Designing a minibinder for a STAS domain

The surface our binder covers is made of helices and their neighbouring loops, with oily side chains lying among polar and charged ones. It belongs to a STAS domain-containing protein from a Leptospiraceae bacterium.

Target: MAFDPELSEEDVIQVEQVDKGIVARILESEVTMFSLPEIRSVLMEIVQKKPTFLILDFARSDYMDSSSIALIFKIQNEILGYQGRFCVTALKPSLKKVLGAVVREDEMAFFETVEEAMQSVTG

The starting binder, a helical protein of 86 residues: SLHERNRLDLIDLNEEMLSFLKILRGVLKERPGMDKKIAKAEILMEQVKEILSIIRNPGIPKKTLAEMKQKFKKVIPEVFKILESL

In silico complex, binder last:
Amino acid sequence: MAFDPELSEEDVIQVEQVDKGIVARILESEVTMFSLPEIRSVLMEIVQKKPTFLILDFARSDYMDSSSIALIFKIQNEILGYQGRFCVTALKPSLKKVLGAVVREDEMAFFETVEEAMQSVTG
Amino acid sequence: SLHERNRLDLIDLNEEMLSFLKILRGVLKERPGMDKKIAKAEILMEQVKEILSIIRNPGIPKKTLAEMKQKFKKVIPEVFKILESL
Repeated sequence: MAFDPELSEEDVIQVEQVDKGIVARILESEVTMFSLPEIRSVLMEIVQKKPTFLILDFARSDYMDSSSIALIFKIQNEILGYQGRFCVTALKPSLKKVLGAVVREDEMAFFETVEEAMQSVTG
Repeated sequence: SLHERNRLDLIDLNEEMLSFLKILRGVLKERPGMDKKIAKAEILMEQVKEILSIIRNPGIPKKTLAEMKQKFKKVIPEVFKILESL
């Protein structure tokens, strides 16, 4: 019997359920207008499930256009609406500075690695 | 390239970016030079809004669509450069 193939990883984002939260890893080396709609669609489905926390990881991304800021901010607003925890990891310093100027540290936290973010949301 | 679904998602993202820039401008307006930089980013995102409204029209000619894609590709990196300079 041909095994129904397990769903392959998303072309642009990998999603992993971890306890009561979700880890979403961006797989694209360039986060651009071409990949953002699919990433946005997946992330919006995730926040509709209202996970206790969401960790969004950019460790594999070398380039992000300005539209990525809008997505991160949109996801933050969705998570804030149900009082969840939102962590962003491996974000470039310039983007972290810009987002950090607008959002409060207790609403969106920045870490260098998923492991550090996990310690924060499970501690 | 821009599919119809991608155009709608990009319109939403453009509006979210304009909202973000307005808030950012308010936060940073007291710092020298930041108000002008963010105002420039807002102008560029208004150009993106105009581009997206044009390509949303049914029956857009292929030539016009290609021109709008070129403008779009040119404008987005400029916004990113501004944000990196903050």

Every structure and binding outcome here is computed, not measured. Each candidate is built from the best design so far, which we call the template, and is compared with it. Swaps are always in the binder.

Q: How would binding shift if the binder took on leucine 83 to aspartate?

A: It would probably weaken sharply. Leu83, in the third helix, only grazes the target's Ser66, Ile69 and Val98, yet with aspartate no reliable bound arrangement emerges. A charge is likely costly beside these mostly oily neighbours. We keep leucine.

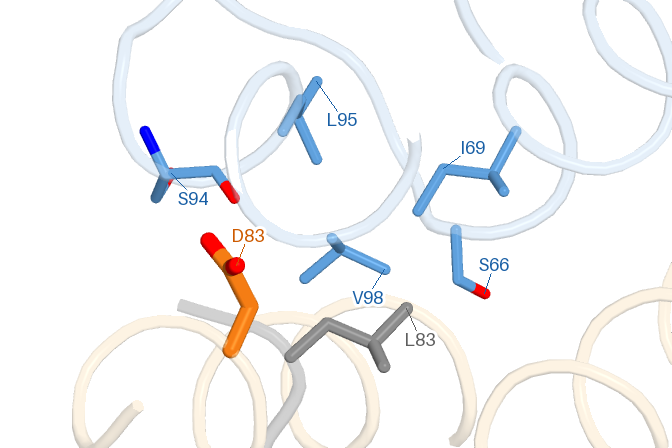
Leucine 83 to aspartate, overlaid on the template's pose near target Ile69 and Val98, with the old side chain gray, the new one orange and target residues blue. Each close-up shows one of several predicted models, with close polar atoms joined by dashes; the discussion ignores those that don't recur across predictions.

Q: Is arginine 5 to glutamate tolerated without loss of affinity?

A: Yes, predicted affinity is about the same. Arg5, early in the first helix, hydrogen-bonds to the target's Ser41, while glutamate finds no lasting partner. That bond seems dispensable, but with nothing gained the template stands.

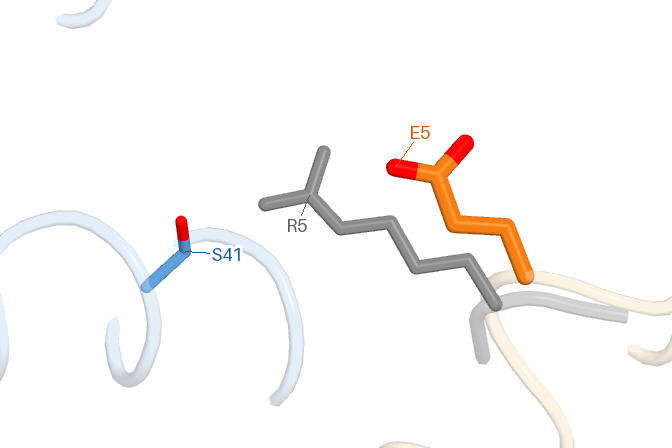
Arginine 5 to glutamate beside target Ser41.

Q: Is the glutamate 16 to isoleucine candidate a tighter or a looser binder than the template?

A: Much looser, by prediction. Glu16, in the first helix, forms a salt bridge with the target's Arg40 and rests against its Lys74. Isoleucine offers these positive groups no countercharge, which may be why the complex cannot be modelled with confidence. Glutamate stays.

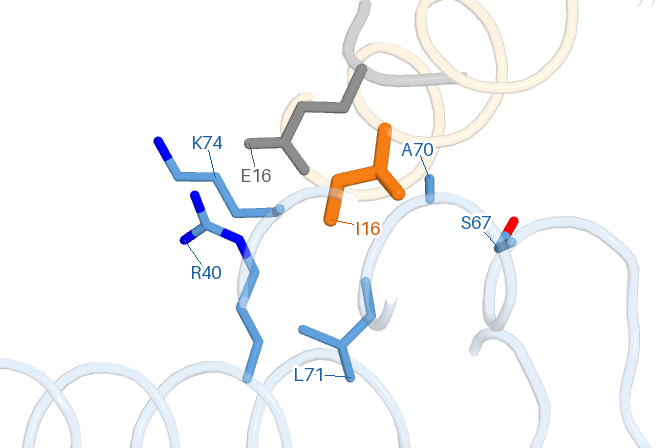
Glutamate 16 to isoleucine, overlaid on the template's pose near target Arg40 and Lys74.

Q: What does leucine 10 to phenylalanine do to the strength of the complex?

A: Nothing notable is predicted. Leu10, in the first helix, touches the target's Met33, and the ring reaches its Phe34 and Pro37 as well. More contact need not mean a better design, and we leave this swap behind.

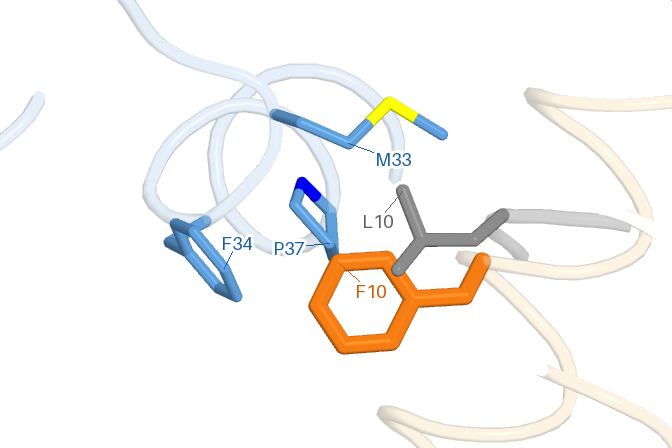
Leucine 10 to phenylalanine with target Met33, Phe34 and Pro37.

Q: Is phenylalanine 20 to leucine a neutral change for binding?

A: No, it is predicted to be detrimental. From the first helix, Phe20 nestles among the target's Ile69, Phe73, Val98, Leu99 and Val102. With leucine the placement becomes uncertain, perhaps because a smaller side chain underfills this hydrophobic patch. The ring stays.

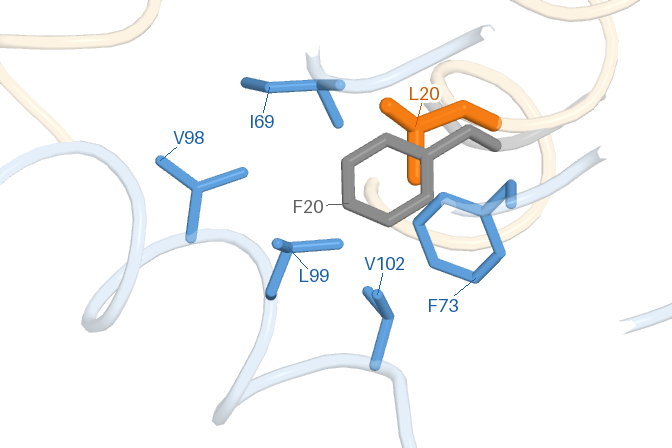
Phenylalanine 20 to leucine among target Ile69, Phe73, Val98, Leu99 and Val102.

Q: How would binding respond to leucine 13 to threonine?

A: It would likely weaken. Leu13, also in the first helix, lies against the target's Arg40 and Leu71. Threonine is shorter, more polar and less suited to a helix, and it yields no dependable model of the complex. We drop it.

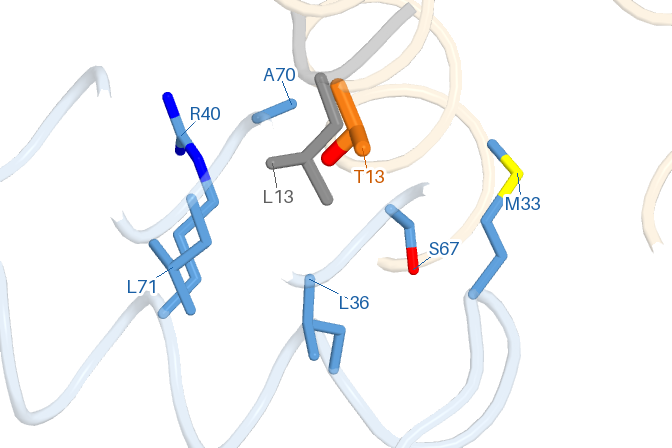
Leucine 13 to threonine near target Arg40 and Leu71.

Q: Can the binder take leucine 13 to lysine without losing affinity?

A: No, the predicted loss is large. Leucine's contacts with the target's Arg40 and Leu71 again give way to an uncertain placement. Both replacements suggest that this spot prefers a nonpolar side chain, and lysine may also repel Arg40. Leucine remains.

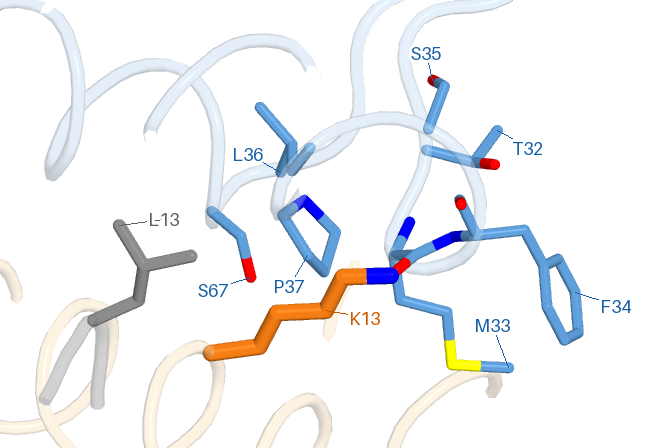
Leucine 13 to lysine, overlaid on the template's pose near target Met33, Leu36 and Pro37.

Q: With aspartate 9 to asparagine and glutamate 84 to alanine together, is the candidate tighter or looser?

A: Tighter, the prediction says. In the first helix, Asn9 still touches the target's Pro37 and trades aspartate's salt bridge to Arg40 for a hydrogen bond and packing. In the third, Ala84 gives up a salt bridge to the target's Lys92 and only brushes Ser94. Meanwhile binder Arg5 gains salt bridges to target Glu9 and Glu38, and binder Leu10 meets target Phe3. We cannot credit either swap alone, and both enter the template.

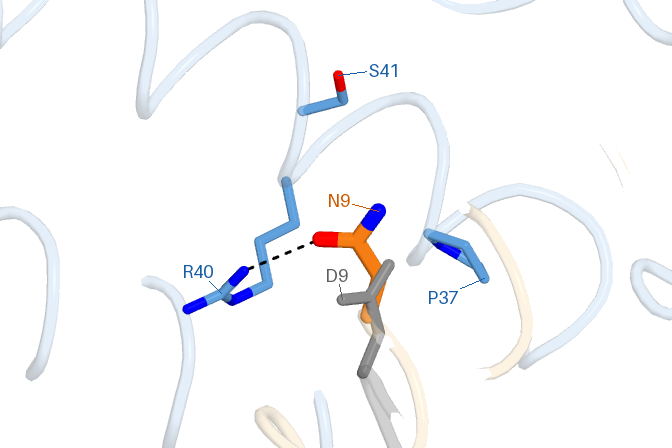
Aspartate 9 to asparagine with target Pro37, Arg40 and Ser41.

Q: What does phenylalanine 72 to tryptophan do to the strength of the complex?

A: It is predicted to strengthen it greatly. Phe72, in the third helix, touches the target's Phe3 and Met33; tryptophan keeps only Met33, and the binder shifts. Binder Glu16 now packs against target Arg40, Phe20 reaches target Ala70, and Arg31 hydrogen-bonds to the backbone of target Ala101. Some contacts near the binder's start go, including Asn9's hydrogen bond. The larger ring may help by reseating the whole binder. This becomes the template.

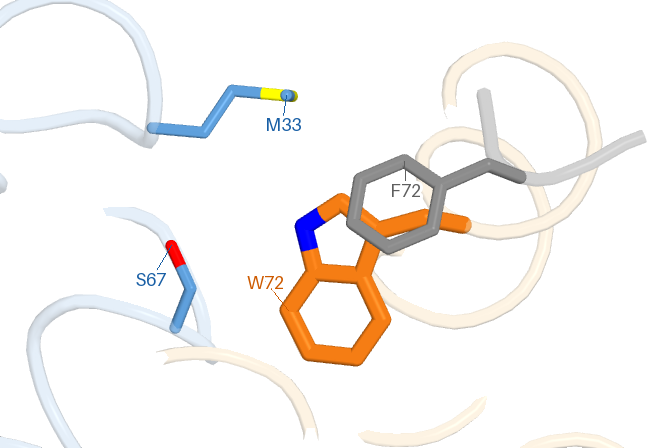
Phenylalanine 72 to tryptophan near target Met33 and Ser67, with the old binder overlaid on the new pose.

Q: Is valine 27 to phenylalanine neutral as far as binding goes?

A: No, it is predicted to be strongly detrimental. Val27, late in the first helix, skims the target's Ala101 and Val102. The ring presses on Val102, and the binder regains some contacts near its start but loses others, including Arg31's bond to target Ala101. There may be too little room here, so we keep valine.

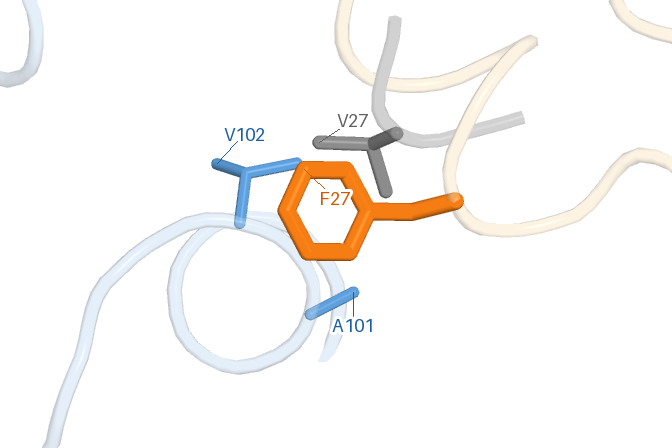
Valine 27 to phenylalanine beside target Ala101 and Val102.

Q: How would binding shift with glutamate 16 to tyrosine?

A: It would probably weaken a great deal. Glutamate's salt bridge to the target's Arg40 and its packing with Lys74 give way to no convincing complex. Tyrosine, like isoleucine, lacks the negative charge, which points to charge as the likely need. The template is unchanged.

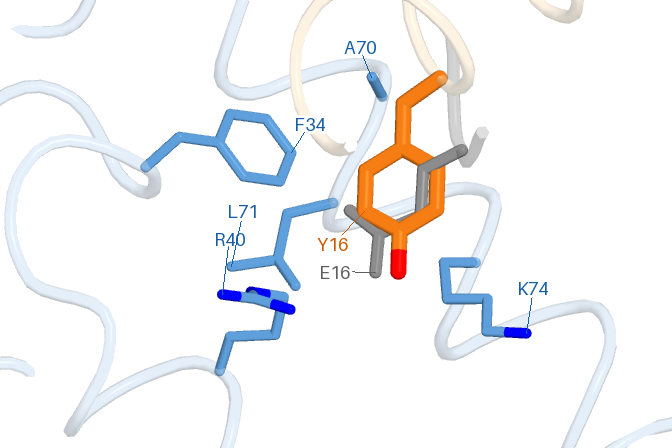
Glutamate 16 to tyrosine near target Arg40 and Lys74.

Q: Is lysine 73 to methionine tolerated without loss of affinity?

A: Yes, and predicted affinity even improves. Lys73, in the third helix, touches the target's Met33 and Phe34. Methionine keeps only Met33, and binder Phe80 loses touch with target Ser66, so the contacts do not explain the gain. An uncharged chain may simply suit this oily spot. We carry it forward.

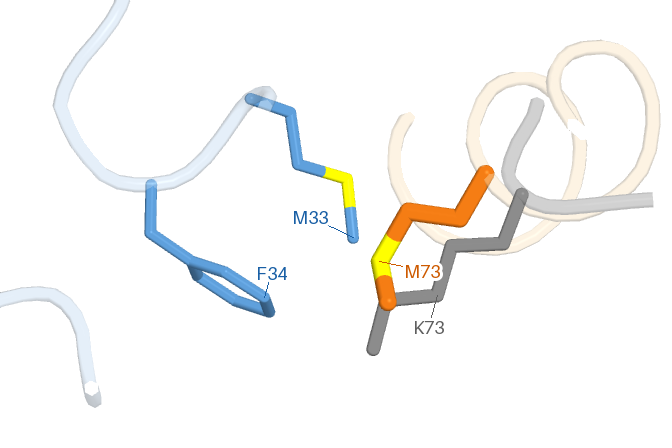
Lysine 73 to methionine with target Met33 and Phe34.

Q: Relative to the template, is the glutamate 30 to proline candidate tighter or looser?

A: It is expected to be far looser. Glu30, at the end of the first helix, forms a salt bridge with the target's Arg104. Proline makes no stable contact, and binder Trp72 parts from target Ser67. The lost charge, a distorted helix or both could be responsible. Glutamate stays.

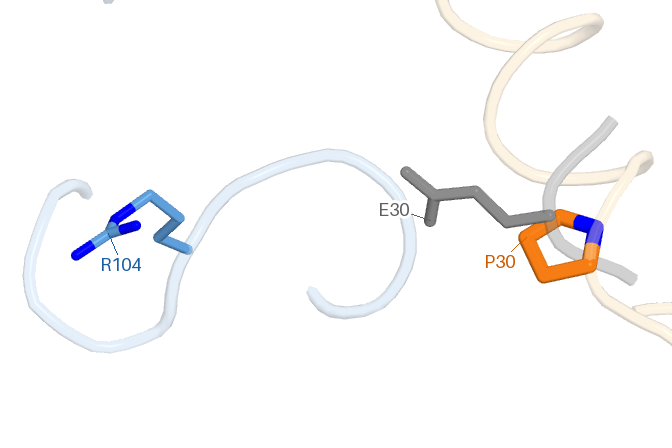
Glutamate 30 to proline beside target Arg104.

Q: What does isoleucine 23 to tyrosine do to the strength of the complex?

A: It strengthens the modelled complex. Ile23, in the first helix, hardly reaches the target's Phe73. Tyrosine lies against Phe73, Val102 and Glu107, and hydrogen-bonds to both Glu107 and the backbone of Val102. Binder Phe80 also gains contact with target Val98. A ring with a polar tip seems well matched to this border between oily and polar surface, and it joins the template.

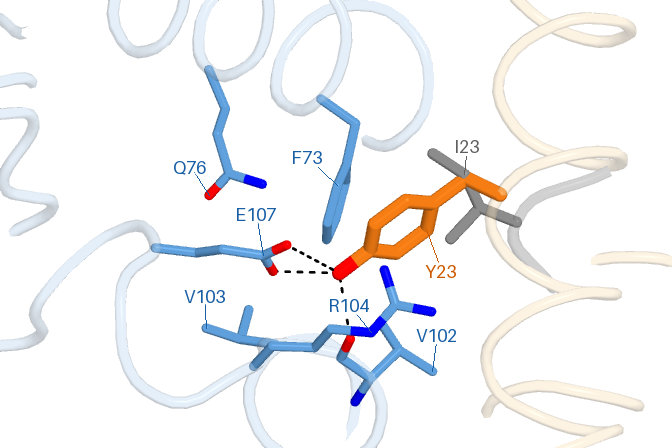
Isoleucine 23 to tyrosine with target Phe73, Val102 and Glu107.

Q: Is pairing phenylalanine 20 to tyrosine with tyrosine 23 to arginine a neutral change?

A: No, the predicted harm is large. The template's two rings cover the target's Ile69, Ala70, Phe73, Val102 and Glu107, whereas this candidate has no trustworthy placement. A buried hydroxyl at 20 or the missing ring at 23 could be to blame, and we cannot separate them. Neither swap is kept.

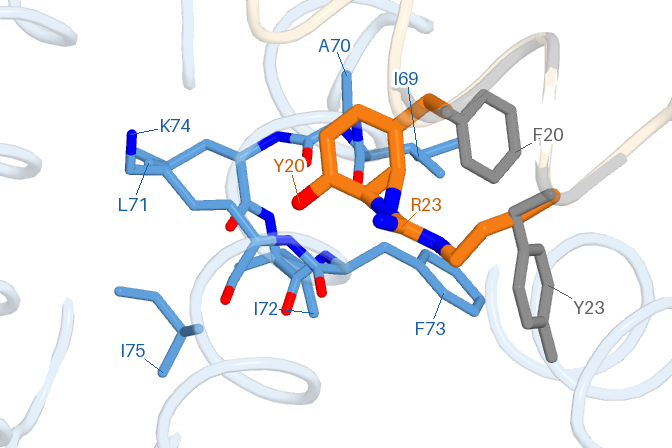
Phenylalanine 20 to tyrosine and tyrosine 23 to arginine, overlaid on the template's pose near target Ile69, Ala70 and Phe73.

Q: How would binding shift if the binder took on phenylalanine 80 to methionine?

A: It would likely weaken substantially. Phe80, in the third helix, sits against the target's Ile69 and Val98. Methionine touches Ser66, Ile69 and Leu95 instead, while binder Tyr23 loses its packing with target Glu107, and Glu30 its salt bridge to target Arg104. The rigid ring may steady these distant contacts, and we retain it.

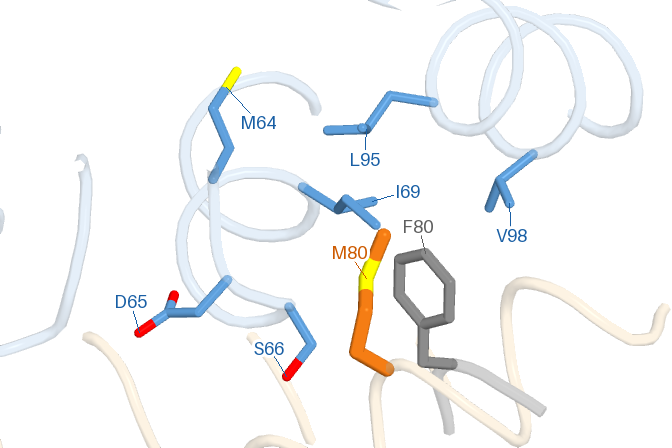
Phenylalanine 80 to methionine among target Ser66, Ile69, Leu95 and Val98.

The best design overall is thus the template carrying Asn9, Tyr23, Trp72, Met73 and Ala84. It is predicted to bind far better than the start, with a confidently modelled interface.

Final design: SLHERNRLNLIDLNEEMLSFLKYLRGVLKERPGMDKKIAKAEILMEQVKEILSIIRNPGIPKKTLAEMKQKWMKVIPEVFKILASL

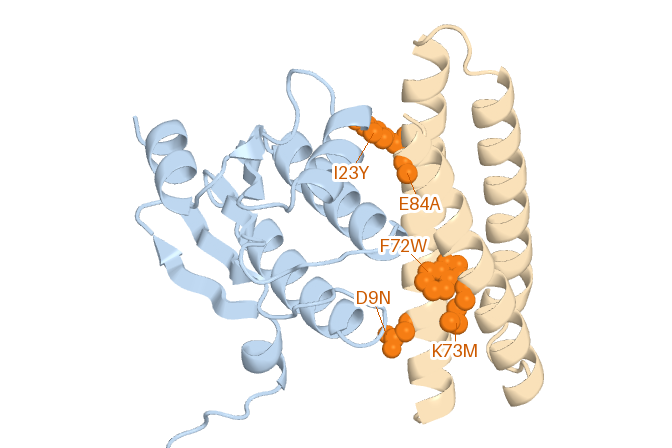
The whole final complex, with the target pale blue, the binder pale orange and the side chains that differ from the start as orange spheres.

So what does this target want? The predictions favor a hydrophobic centre, with binder Phe20, Phe80 and Leu83 over the target's Ile69, Phe73 and Val98. Around the target's Met33 they favor leucine at 13, tryptophan at 72 and methionine at 73. Toward the rim, they favor glutamates at 16 and 30 facing the target's Arg40 and Arg104, and tyrosine at 23 to pack and hydrogen-bond at once. Binder positions 5 and 10 appear more forgiving.

They argue against polar or charged side chains at 13, a negative charge at 83, and giving up the charge at 16 or the rings at 20 and 80. They also disfavor a bulky ring at 27 and proline at 30.